Designing a minibinder against a PRC-barrel domain protein

The target was a PRC-barrel domain-containing protein from Syntrophomonadaceae.

Target sequence: MKLRNILSLPVFYEPTATVIGSVKEVVVDDSYRIDYLIINTNESEVRMIPSPCFVLGQHAVLIHDMASIKPCPAREESTVYEKKVGDVIYDEQGREVGAVSDFIISAQDHRVWGVEVYSGALNDILQGRCEIPLDQVTWKSITSAVIESERRA

Starting binder sequence: NKFPFRNFLHVEFSNLSEREKKLVIALIRQVLLDPSVIEPGNSLSGIVIDPETGRLKRVTLKYKFEDGFFEITGFDEEDVN

The two are predicted to dock like this:
């Protein structure tokens, strides 16, 4: 699932079948895993839910225990997601393929397994955006990466 | 955001036993996890594990969704063996 599709998802408390808030932000760590979510509660409070405490669904974030909702940690730096979105993607010949437009999340294990690539509005409309496995991406600088499209299984 | 349940507040149960409510919650959980089964204003159907017996049940429910309330208007269950 695309990381941007997690934003604004309802937070569903399973024991009472009740929505208790919505996702405000997805925090990805340097290991390319979801570390925690930032949520808006129904009382307009900003809180966090640690990665082990929620199940990630296509239509909701599911929690089983209200104690999973915790105060937000202090954070001063941009997340890996914020740093990597917009990075230019090159092929092995140095040709520009496009730019990172999103992360692709495994709902089962909360890991980033791939990146979505924007390669121009017209091309994306005609062919859709490419999804590239993260293990085929080599980050060359703070603004660029190279893909190995010929190494797919 | 494409999912119609974003205004969803809670599920209203009426005339269901506690066991039947658990089956409904199990089906709604599956629906929230899997977008392929969501049709707003329609019936929902899926296979769930009966929490009391551990056996598979096919649950079909009809619902009405208004103002963030998900009201169950019809319920049926069937063994899957």

All structures and outcomes described here are computed predictions, and none has been tested in the laboratory.

Mutant 1. The edit D76→E lengthened an acidic side chain in the binder's fourth strand. The starting design could not be placed reliably on the target, so D76 had no assignable contacts. Predicted affinity stayed about the same, and the starting design was retained. The mutant's placement was just as uncertain, leaving no structural basis for interpreting the edit.

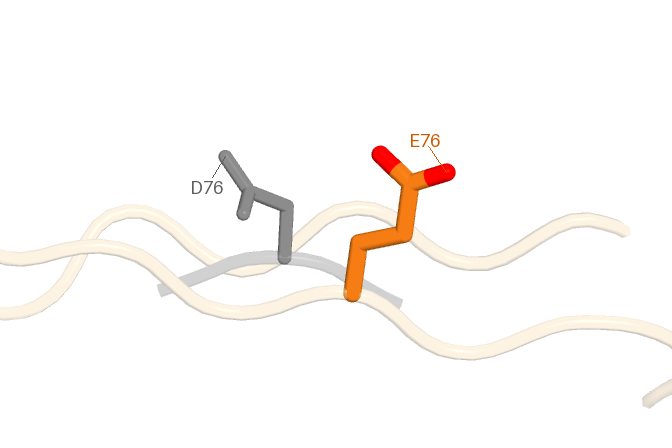
The D76→E site, with no target residue close enough to draw; close-ups show the old side chain in gray, the new in orange and target residues in blue. Each close-up shows one of several predicted models, with close polar atoms joined by dashes; the text goes by what most predictions agree on, which may be fewer bonds.

Mutant 2. D34→G removed an acidic side chain from a binder loop, again with no known contacts. Predicted affinity increased greatly, and this became the best design so far. The binder now had a defined position, with G34 grazing target Q58 and H59. Glycine is uncharged and tolerates unusual backbone angles, so it may have helped the preceding residues fit against this target loop.

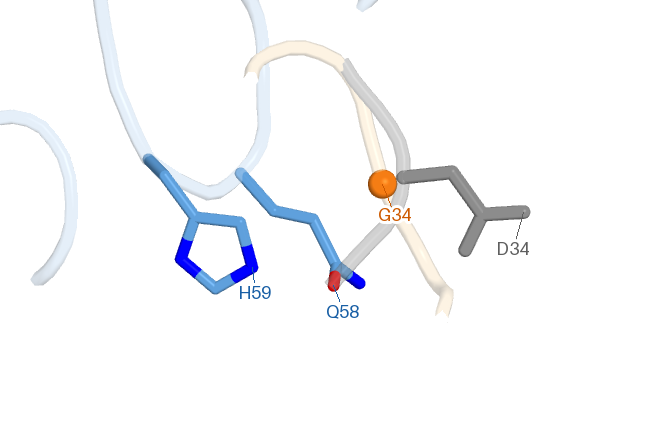
D34→G with target Q58 and H59.

Mutant 3. Binder F3, in a loop near the N terminus, rested against target H59. The edit F3→H was computed to be unfavorable and was dropped. H3 still lay against H59, but binder H10 lost its hydrogen bond to the backbone of target A17. A smaller, more polar ring was perhaps a poorer partner for the target histidine.

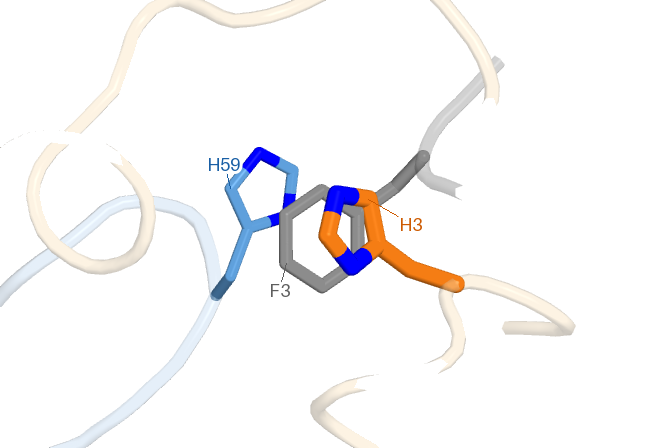
F3→H with target H59.

Mutant 4. F5→P replaced a binder loop residue that had no lasting contact with the target. Predicted affinity decreased, so F5 stayed. P5 made no steady contact either. Binder I28 settled against target F12, but binder F3 left target H59, and binder H10 lost its bond to the target A17 backbone. Proline restricts the backbone and may have reshaped the loop carrying F3.

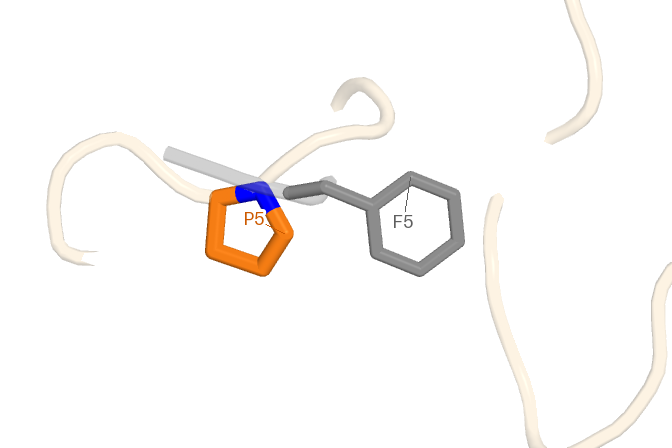
F5→P, with the old binder laid onto the new pose and no target residue close enough to draw.

Mutant 5. V31→L enlarged a side chain in the binder's first helix that only brushed target H59. The edit was computed to be unfavorable and was not kept. L31 touched H59 just as lightly. Binder I28 gained contact with target F12, while binder H10 again lost its bond to target A17. The extra bulk apparently shifted the fit without adding useful contact of its own.

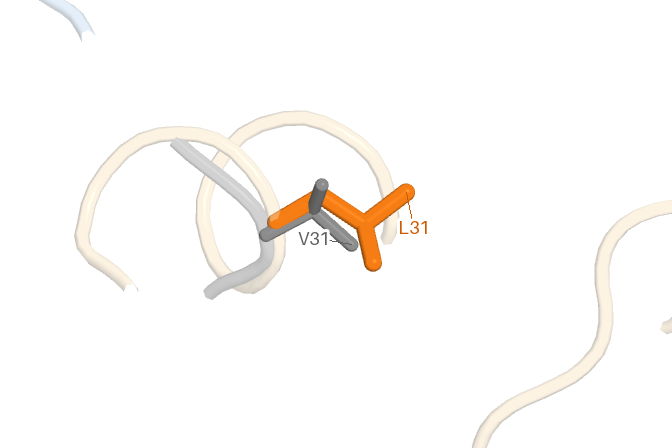
V31→L, with no target residue near enough to show.

Mutant 6. Binder R29, in the same helix, formed a salt bridge with target E14 and lay against target L62. With R29→L, predicted affinity decreased sharply, and the edit was rejected. The binder could no longer be positioned with confidence. Arginine offers both a long aliphatic stem and a charged tip; leucine cannot pair with glutamate, which suggests that the salt bridge helped fix the binder in place.

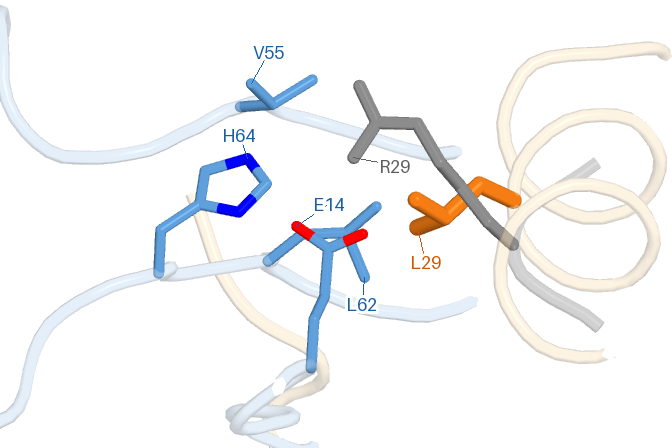
R29→L laid onto the earlier design's pose, with target E14, V55, L62 and H64.

Mutant 7. L9→D put a charge on a binder loop residue whose backbone was hydrogen-bonded to that of target V19. This was computed to be unfavorable, and L9 was retained. D9 kept the backbone bond. However, binder H10 lost its hydrogen bonds to target A17 and T18, merely leaning on T18 instead, and binder F3 left target H59. The aspartate probably disturbed its neighbours, even though its own backbone stayed paired.

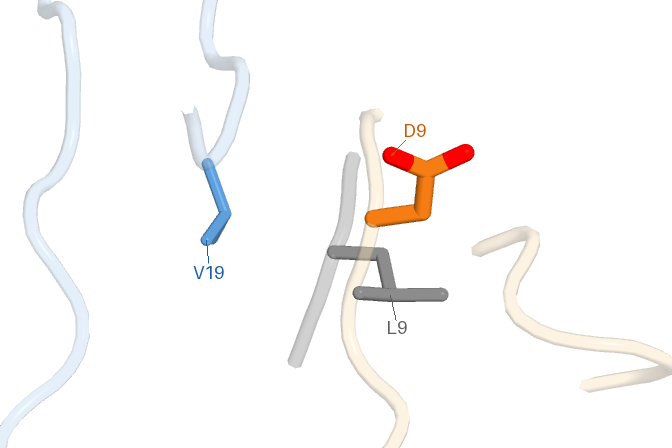
L9→D with target V19.

Mutant 8. F3→T replaced the binder ring that lay against target H59 with a short, polar side chain. Predicted affinity fell, and F3 stayed. T3 made no persistent contact, and binder F5 moved against H59 instead. Together with the histidine mutant, this suggested that position 3 benefits from a large nonpolar ring, for which F5 was an incomplete substitute.

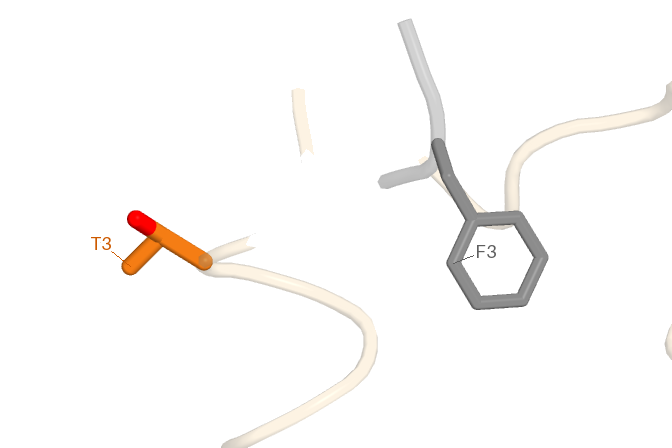
F3→T, with the old binder laid onto the new pose and no target residue within drawing range.

Mutant 9. V31→S made the binder residue that skimmed target H59 smaller and polar. The change was computed to be unfavorable and was discarded. S31 kept the faint contact, and binder L32 gained packing against H59. Since leucine had also done worse, valine's size and shape may have suited the local structure, though the contacts did not show how.

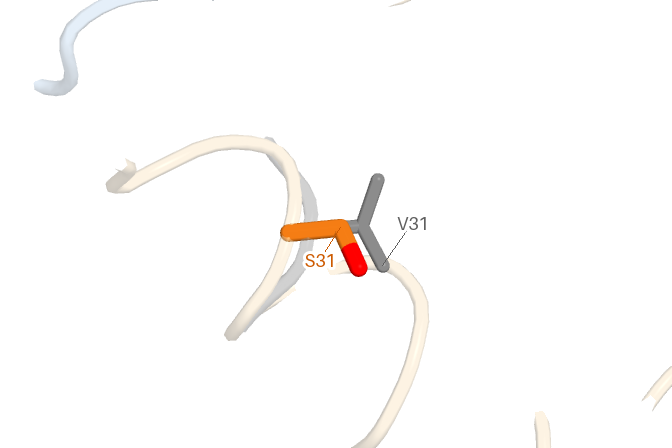
V31→S, with no target residue close enough to draw.

Mutant 10. Binder H10, in the first strand, made hydrogen bonds to target T18 and to the backbone of target A17. With H10→K, predicted affinity increased, and the mutant, carrying both G34 and K10, became the best design so far. K10 lay against T18 and made neither hydrogen bond. Its flexible stem may have fitted this strand better than a rigid ring. The histidine's bonds were evidently dispensable, so their loss alone need not explain the earlier decreases.

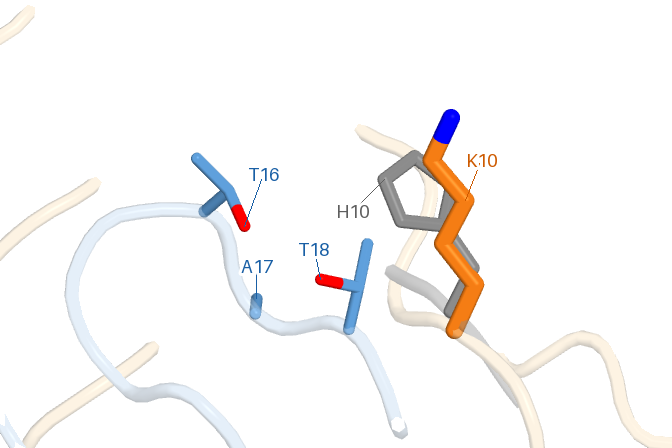
H10→K with target T16, A17 and T18.

Mutant 11. I28→L moved the branch point of a binder helix side chain that lightly touched target F12. Predicted affinity went down, so I28 was kept. L28 had no stable target contact. The two residues are isomers, so shape was the likely difference, with isoleucine better able to reach the aromatic ring.

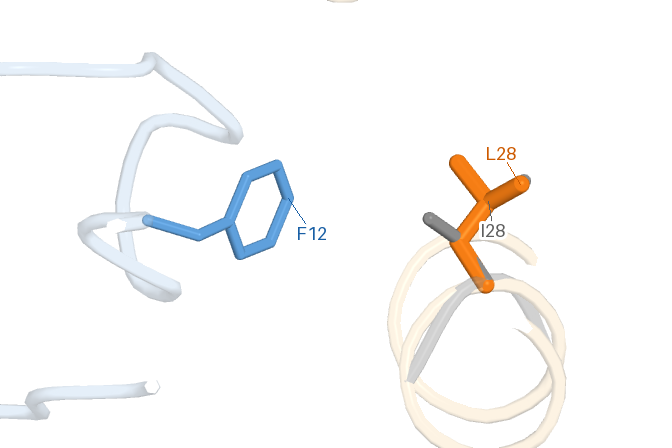
I28→L with target F12.

Mutant 12. F5→P was tried again, now alongside K10; binder F5 still had no regular target contact. The edit was computed to be unfavorable and was set aside. P5 stayed off the target, binder P4 replaced F3 against target H59, and binder I25 lost contact with target A17. The displacement of F3 in both backgrounds supported the idea that this proline distorted the loop.

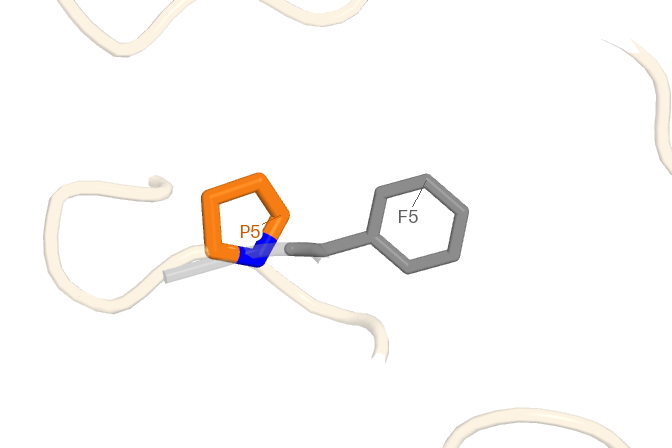
F5→P in the K10 background, with no target residue near enough to show.

Mutant 13. N7→T introduced a β-branched side chain at a binder loop position with no consistent target contact. Predicted affinity decreased, and the best design so far was unchanged. T7 also stayed clear of the target, but binder F5 took the place of F3 at target H59. Asparagine often supports turns, so the effect may have come through loop shape.

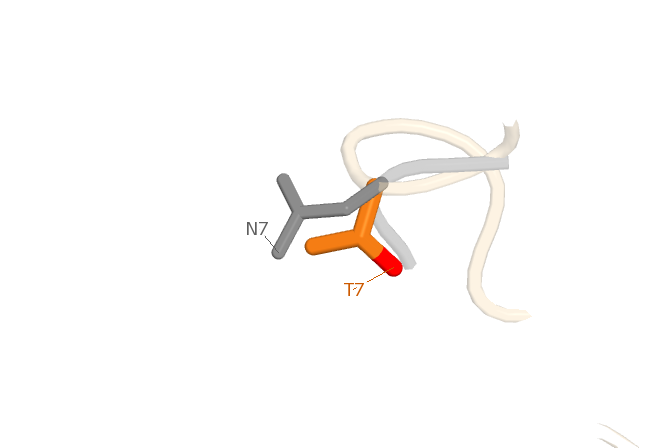
N7→T, with no target residue within drawing range.

Mutant 14. V31→A trimmed the binder side chain at the fringe of target H59. This was computed to be unfavorable, so valine remained. A31 still grazed H59. Larger, smaller and polar replacements had now all done worse with that light contact intact. Valine may have mattered for the binder's own packing, but the interface contacts gave no explanation.

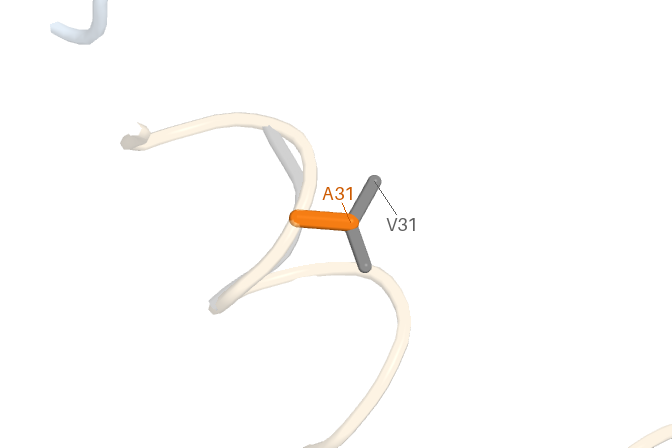
V31→A, with no target residue close enough to draw.

Mutant 15. F70→M exchanged a ring for a flexible nonpolar chain in the binder's fourth strand, at a position without steady target contact. Predicted affinity was essentially unchanged, and the edit was not carried forward. M70 did not engage the target either. Binder I25 gained contact with target E14 while binder F8 lost contact with target V19, changes that may have offset each other.

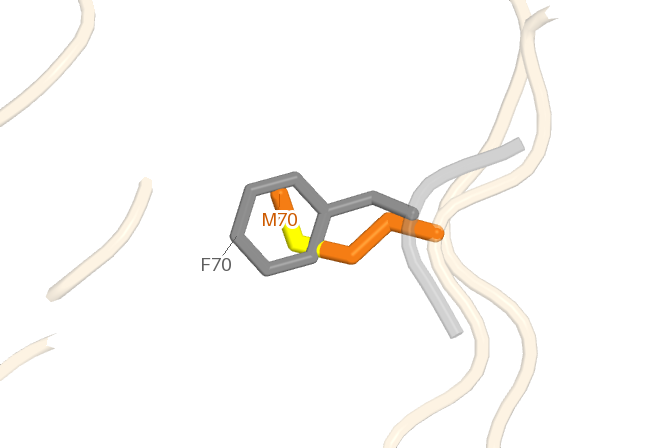
F70→M, with no target residue near enough to show.

Mutant 16. I38→E placed a charge in a binder loop, where isoleucine had made no lasting target contact. Predicted affinity declined, and I38 stayed. E38 made no such contact either, yet binder F5 again replaced F3 against target H59. Losing a hydrophobic side chain may have loosened the binder's structure and indirectly moved the N-terminal loop.

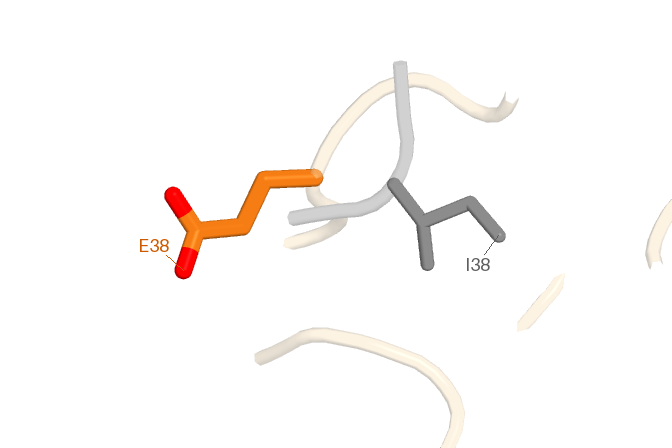
I38→E, with no target residue within drawing range.

Mutant 17. Binder L33, at the end of the first helix, lay against target L62 and formed a backbone-to-backbone hydrogen bond with target Q58. L33→A was computed to be strongly unfavorable and was rejected. A33 preserved the hydrogen bond but no longer reached L62. This pointed to leucine's hydrophobic packing as a major contribution that the backbone bond could not replace.

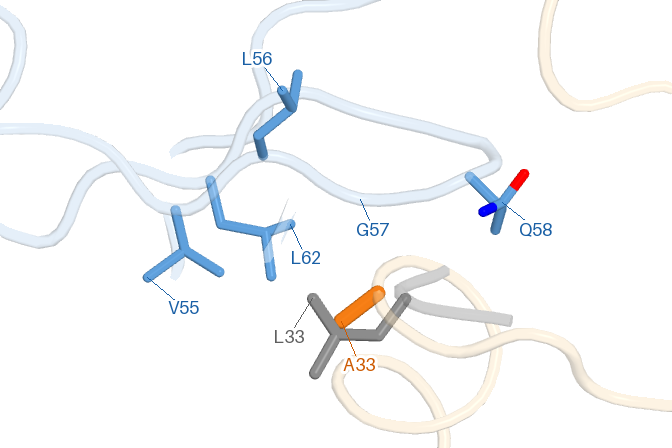
L33→A with target V55, L56, G57, Q58 and L62.

The best design overall was mutant 10, carrying D34→G and H10→K. Its predicted affinity was far higher than that of the starting design, and its interface was modelled with confidence.

Final binder sequence: NKFPFRNFLKVEFSNLSEREKKLVIALIRQVLLGPSVIEPGNSLSGIVIDPETGRLKRVTLKYKFEDGFFEITGFDEEDVN

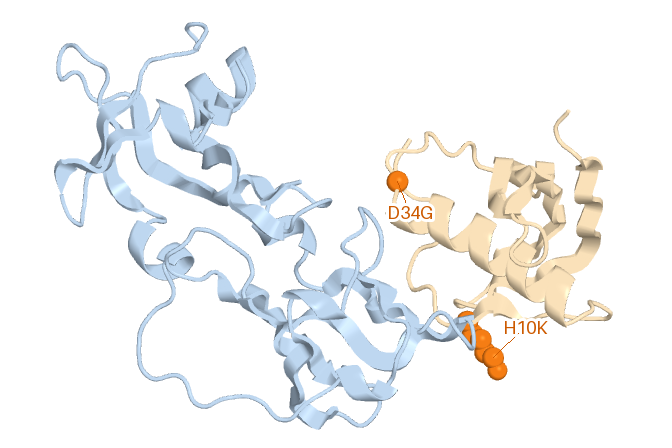
The final complex, with the target in pale blue, the binder in pale orange and the side chains that differ from the start as orange spheres.

The predictions favored a binder that engaged two neighbouring parts of this target. Along target A17 to V19, binder L9 and V11 paired their backbones with target V19 and A17, respectively. Nonpolar side chains covered the area, with binder F8 on target F12 and V19, and binder V11, F13 and I25 on target A17. Against target T18, lysine at binder position 10 was preferred to histidine.

Around target Q58 to L62, the predictions favored a full-sized hydrophobic residue at binder position 33 to reach target L62, and arginine at 29 to touch L62 and pair with target E14. Binder L32, which was never varied, lay against target F12, A60 and L62 and made backbone bonds to target Q58 and H59. Glycine at binder position 34 gave the largest predicted gain, and phenylalanine at 3 was the preferred partner for target H59.

The edits most worth avoiding, by these predictions, were removing the charge of binder R29, shortening L33 and restoring aspartate at 34. The predictions also favored keeping binder I28 and V31, and avoiding proline at 5, threonine at 7 and acidic residues at 9 or 38, all of which displaced binder F3 from target H59.